How does a small protein grip a surface that mixes oily side chains with charges of both signs? That is the problem posed by this largely helical site on the toxin Doc, from the Terrabacteria group: covering hydrophobic groups pays, but taking water from polar ones costs energy unless they find new partners.

The target sequence: MIYLTLDELVHVAERTLGGKVEVRDYGLLEAAVARPRASVFGGDAYPDLKAKTAALLHSLARNHALVDGNKRLALAATIAFLGVNGRRLTFSNDEAYDFIIAVATGDLDDVAAIAARIRDSIEPR

The starting minibinder, 83 residues long: HEGLTKEERYRRIARINAEDADRYMDGAERLLAEAEEEEDEEDEEARERIEFYLSNAANFVGEDEERQERLRALRRRFRRFFR

The two are predicted to dock like this:
């Protein structure tokens, strides 16, 4: 399992937003990037790649760490995290957009449900 | 993957994501062509989707000059139409 660092997440944000990244709260970015490693009762809170990816995505789409571009970062970071772990999303562009909107608005709020959608939509790279 | 330097990880992330840039640009180009055909400069949902796809492509083009030029051309076409 290869995890993104905060520096890598900021790099992804800079590329996605064209070099202008206005961060409201770096602590929220750090919390999001750390979430895939979270422990519960001494065990891994997110046991596999799809659950870890869902946790990362949920945090970035919902926590408002940036002034602008949180949804775009959430998708870009998801793709980067899957990519460094040898997977790619199979969503069409429209499916990816609709998925991110659903997470950001809370229409799809359950991390387990988000992970199930990711599981059904990834393949080996 | 443990043991990769910070620089090697950056380079690897850029390379892995560059393969997806074409998918985002293709989607943006399709939607832009549809909006242009319908002459609907006020379609805000299309504008937002196209901008979303172009922004994500920008993250994935990497150092590939051909992909960077395609992205710049699509952005110019987008701005001309949606002013």
């Amino acid at each position: 399992m290869i995890y993104l660092t905060l520096d890598e997440l900021v790099h992804v944000a800079e590329r996605t937003l064209g070099g202008k990244v206005e961060v409201r709260d770096y602590g929220l970015l750090e919390a999001a990037v750390a979430r895939p490693r979270a422990s519960v009762f001494g065990g891994d809170a997110y046991p596999d790649l799809k659950a870890k990816t869902a946790a990362l995505l949920h945090s970035l789409a919902r926590n408002h760490a940036l002034v602008d571009g949180n949804k775009r970062l959430a998708l870009a970071a998801t793709i980067a995290f899957l990519g460094v772990n040898g997977r790619r999303l199979t969503f069409s562009n429209d499916e990816a957009y609709d998925f991110i909107i659903a997470v950001a608005t809370g229409d799809l709020d359950d991390v387990a449900a988000i992970a199930a959608r990711i599981r059904d939509s990834i393949e080996p790279r | 993957h443990e043991g990769l330097t910070k620089e090697e990880r950056y380079r690897r992330i850029a390379r892995i994501n560059a393969e997806d840039a074409d998918r985002y640009m293709d989607g943006a180009e399709r939607l832009l062509a549809e909006a242009e055909e319908e002459e609907d400069e006020e379609d805000e949902e299309a504008r937002e989707r196209i901008e979303f796809y172009l922004s994500n492509a920008a993250n994935f083009v990497g150092e590939d000059e051909e992909r960077q030029e395609r992205l710049r051309a699509l952005r110019r076409r987008f701005r001309r139409f949606f002013r």

All structures and binding changes here are computational predictions, not observations. Each step edits the parent sequence, meaning the best binder so far.

Problem: What does Asn59→Tyr, in the binder's helix 2, do?

Solution: Computed binding is about unchanged, so the parent sequence stays. Tyrosine gives up hydrogen bonds to target Thr16 but adds packing against target Val12, perhaps an even trade.

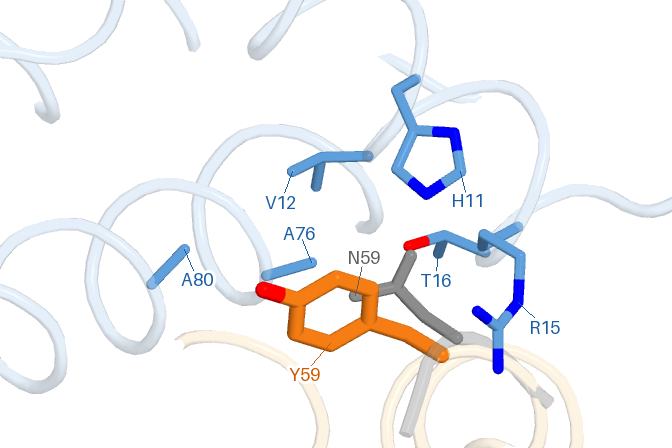
Asn59→Tyr, with the old side chain gray, the new one orange, and target residues, including Val12, Arg15 and Thr16, blue. The close-ups each come from a single predicted structure, whose polar contacts are dashed; the text counts only contacts that most of the models share.

Problem: How does Glu19→Asp/Arg23→Ser, in helix 1, fare?

Solution: Computed binding goes up sharply, and both edits enter the parent sequence. Serine removes a positive charge beside target Arg88 and adds a hydrogen bond to target Asn93, while position 19 loses its salt bridge to target Arg125 and binder Asp20 gains one. Relief of repulsion is plausible, but neither edit is tested alone.

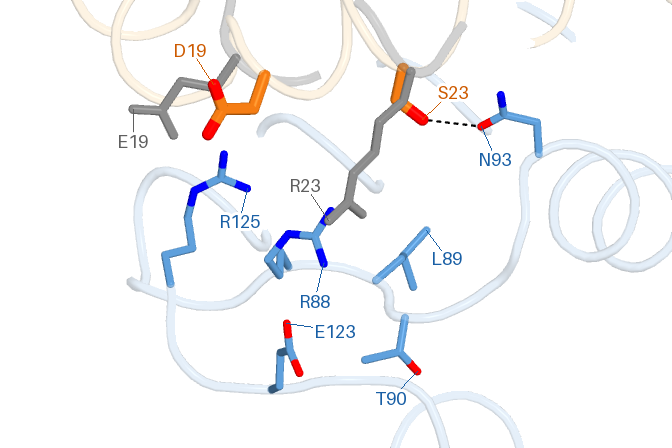
Glu19→Asp/Arg23→Ser beside target Arg88, Asn93 and Arg125.

Problem: What follows from Ile16→Gln in helix 1?

Solution: The variant ranks far lower. Isoleucine rests against target Gly83 and Val84, with a backbone hydrogen bond to target Arg125; glutamine only leans on Arg125. A polar amide probably suits this nonpolar patch poorly.

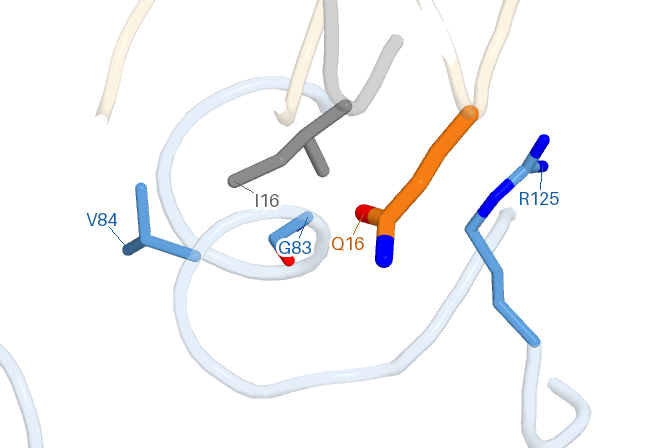
Ile16→Gln with target Gly83, Val84 and Arg125.

Problem: Where does Asn59→Phe/Phe60→Tyr, in helix 2, rank?

Solution: It scores below the parent sequence. Phe59 adds a backbone hydrogen bond with target Arg15, but Tyr60 loses target Ala76, and binder Asn17 and Asp20 lose target Ile79. The hydroxyl may be unwelcome on this oily surface, though either edit could be responsible.

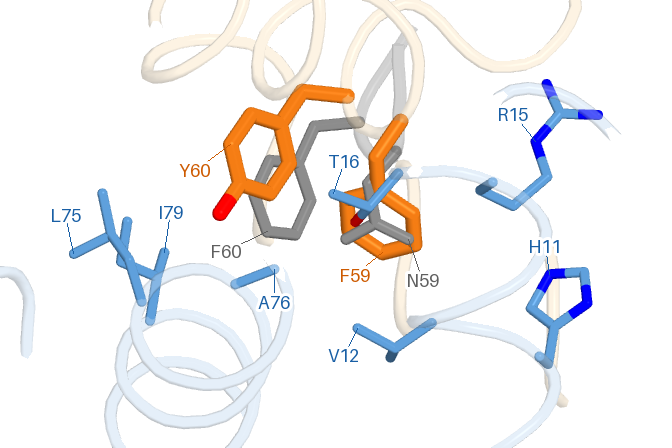
Asn59→Phe/Phe60→Tyr near target Arg15, Ala76 and Ile79.

Problem: And Ala58→His, on the same helix?

Solution: This is predicted to impair binding. Alanine only grazes target Arg15, whereas histidine packs against it and forms hydrogen bonds. These added contacts do not explain the decline.

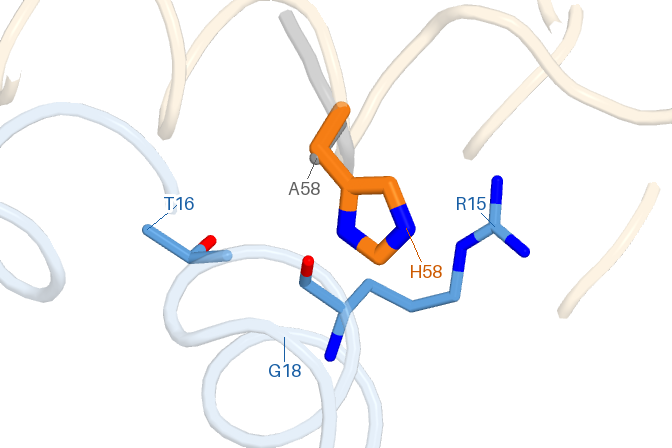
Ala58→His beside target Arg15 and Thr16.

Problem: What happens with Arg9→Tyr in helix 1?

Solution: Computed binding goes down steeply. Tyrosine keeps contact with target Glu8 and reaches target Val12, but binder Ile13 loses Glu8 and binder Ile16 loses target Val84. Removing a positive charge beside an acid may hurt, as may the disturbed packing.

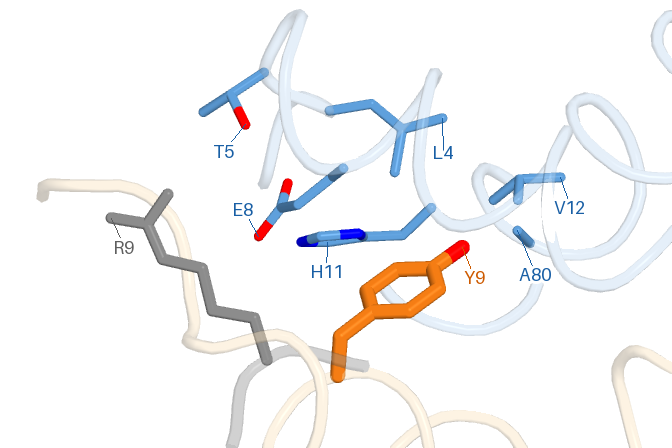
Arg9→Tyr with target Glu8 and Val12.

Problem: How about Arg9→Lys/Asn17→His, both in helix 1?

Solution: The pair scores far below the parent sequence. Lysine gains a salt bridge to target Glu8, and histidine a hydrogen bond to the backbone of target Ile79. Yet binder Ile13 and Ile16 lose the same packing as in the previous step, which may outweigh those gains.

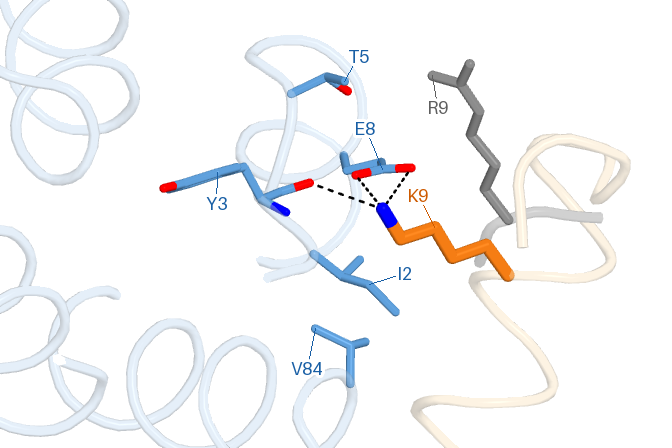
Arg9→Lys near target Tyr3 and Glu8.

Problem: What does Phe52→Leu/Tyr53→Lys do in helix 2?

Solution: It ranks far lower. In the parent sequence, Phe52 lies against target Lys71, Arg72, Leu75 and Tyr97, while Tyr53 touches Tyr97 and hydrogen-bonds to target Asn93 and Asp94. The edited binder cannot be placed reliably, suggesting that one or both rings anchor it.

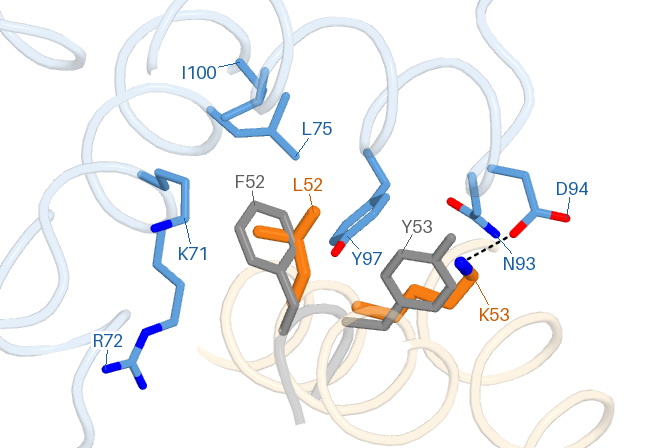
Phe52→Leu/Tyr53→Lys among target Leu75, Asn93, Asp94 and Tyr97.

Problem: What comes of Asn56→Val, also in helix 2?

Solution: This is predicted to improve binding greatly, and it joins the parent sequence. Valine keeps the packing against target Leu75 and gives up a hydrogen bond to the backbone of target Ala76. A small hydrophobic group is probably cheaper to bury here than an amide.

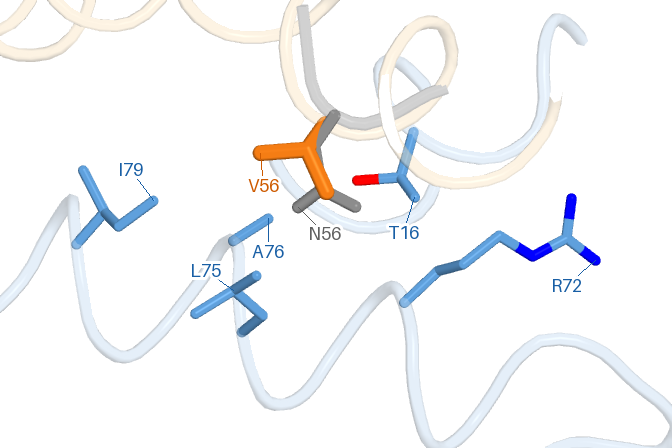
Asn56→Val with target Leu75, Ala76 and Ile79.

Problem: How does Tyr24→Phe/Ser55→Ile, spanning helices 1 and 2, compare?

Solution: Computed binding goes down sharply. Phe24 retains tyrosine's packing partners, but Ile55 forfeits serine's hydrogen bonds to target Arg72 and the backbone of target Thr16. That loss is a plausible cause, although both edits remove a hydroxyl and neither is isolated.

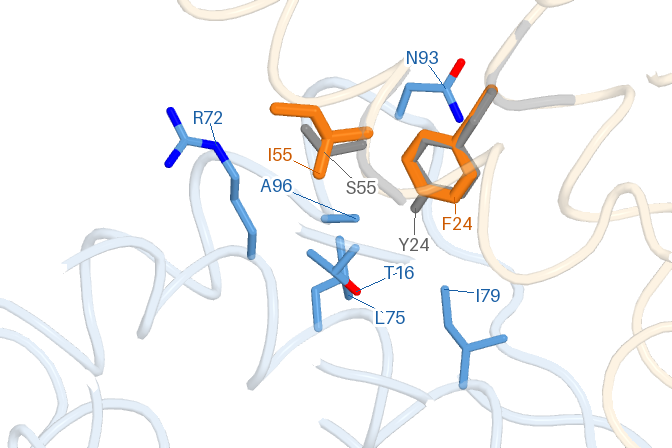
Tyr24→Phe/Ser55→Ile near target Thr16, Arg72, Leu75 and Asn93.

Problem: What about Asn17→Leu/Tyr24→Ser in helix 1?

Solution: The variant scores far below the parent sequence. Leu17 still touches target Ile79 but cannot keep asparagine's hydrogen bond to target Arg125. Ser24 lacks the ring that reaches target Leu75 and Ile79. Either loss could matter.

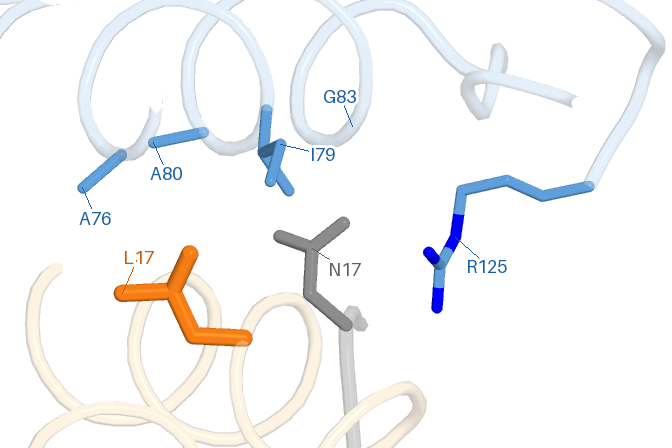
Asn17→Leu beside target Ile79 and Arg125.

Problem: Where does Ile16→Tyr, in helix 1, land?

Solution: It ranks lower. Contacts with target Gly83, Val84 and Arg125 persist, so they offer no explanation. Taken with the glutamine result, this suggests a preference for a compact hydrophobic side chain.

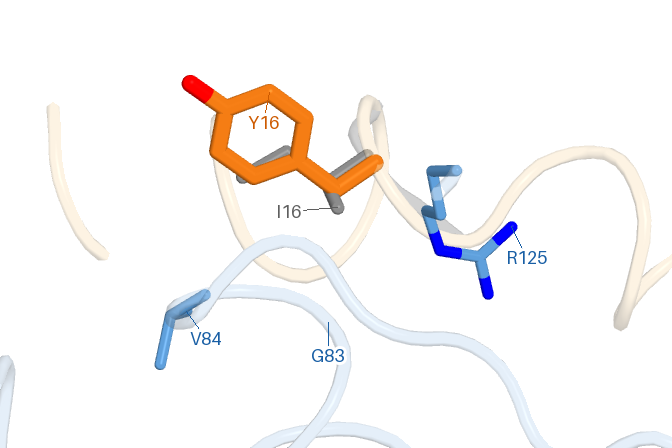
Ile16→Tyr with target Gly83, Val84 and Arg125.

Problem: What is the effect of Asp19→Gln in helix 1?

Solution: Computed binding holds about level, and Asp19 stays. Aspartate only brushes target Arg88 and glutamine finds no lasting partner, so little seems to be at stake.

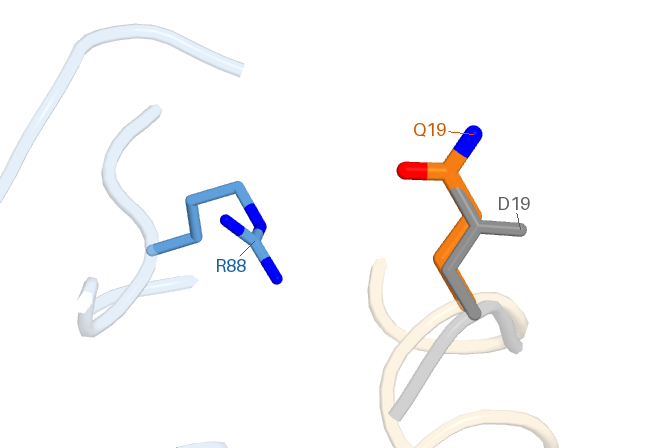
Asp19→Gln near target Arg88.

Problem: How does Asn17→Asp/Glu51→Leu, across helices 1 and 2, fare?

Solution: It is predicted to impair binding severely. Asp17 loses asparagine's contacts with target Ile79 and Arg125, while position 51 scarcely reaches target Arg72 either way. This points toward position 17 without isolating it.

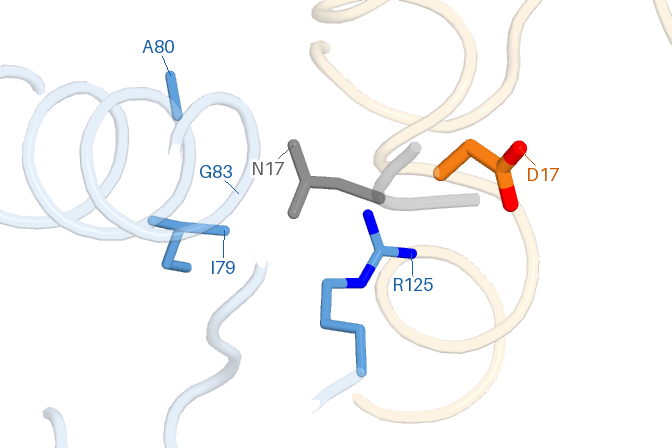
Asn17→Asp beside target Ile79 and Arg125.

Problem: What follows from Arg12→His in helix 1?

Solution: The variant roughly ties with the parent sequence and is not kept. Arginine skims target Ile2 and Val84, and histidine makes no stable contact, as might be expected at the interface's rim.

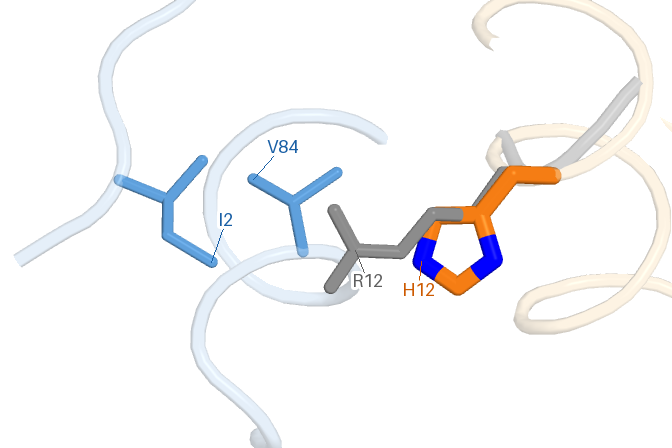
Arg12→His with target Ile2 and Val84.

Problem: What does Asn59→Ala do in helix 2?

Solution: Computed binding goes up, and the edit is kept. Alanine rests on target Thr16, giving up asparagine's hydrogen bond there and its packing against target Val12 and Arg15. Elsewhere, binder Arg9 and Asp19 gain salt bridges to target Asp7 and Arg88, respectively. Since tyrosine brings no gain here, a small, helix-favoring residue may let the binder settle better.

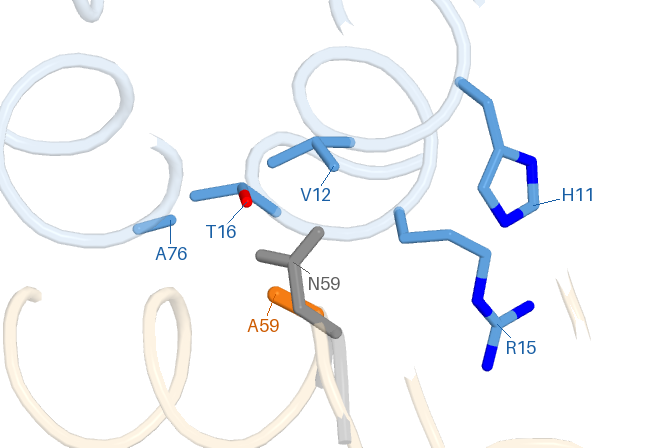
Asn59→Ala near target Val12, Arg15 and Thr16.

The best design overall carries Glu19→Asp/Arg23→Ser/Asn56→Val/Asn59→Ala, ranks far higher than the start and has a confidently predicted interface: HEGLTKEERYRRIARINADDADSYMDGAERLLAEAEEEEDEEDEEARERIEFYLSVAAAFVGEDEERQERLRALRRRFRRFFR

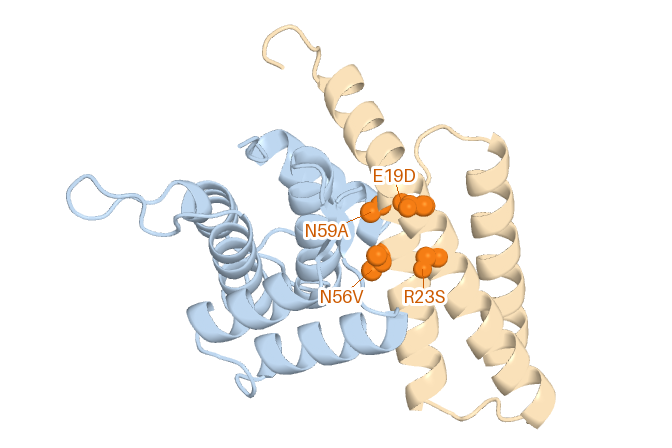
The final complex, with the target pale blue, the binder pale orange and side chains that differ from the start as orange spheres.

What, then, does Doc want from a binder? The predictions favor a hydrophobic center: binder Phe52, Tyr53, Tyr24, Val56 and Phe60 over target Leu75, Ile79 and Tyr97, with binder Ile16 against target Gly83 and Val84. Around it they favor small, neutral hydrogen-bonding residues on the binder, Asn17, Ser23 and Ser55, and alanine at position 59. Charges complete the modelled fit, with binder Arg9 facing target Asp7 and Glu8, binder Arg30 and Arg49 facing target Asp94, and binder Asp19 and Asp20 facing target Arg125.

Single edits argue against tyrosine at binder position 9, glutamine or tyrosine at 16, asparagine at 56 and histidine at 58. Paired edits warn, less specifically, against a positive charge beside target Arg88, stripping away the binder's central rings, or replacing its Asn17 or Ser55.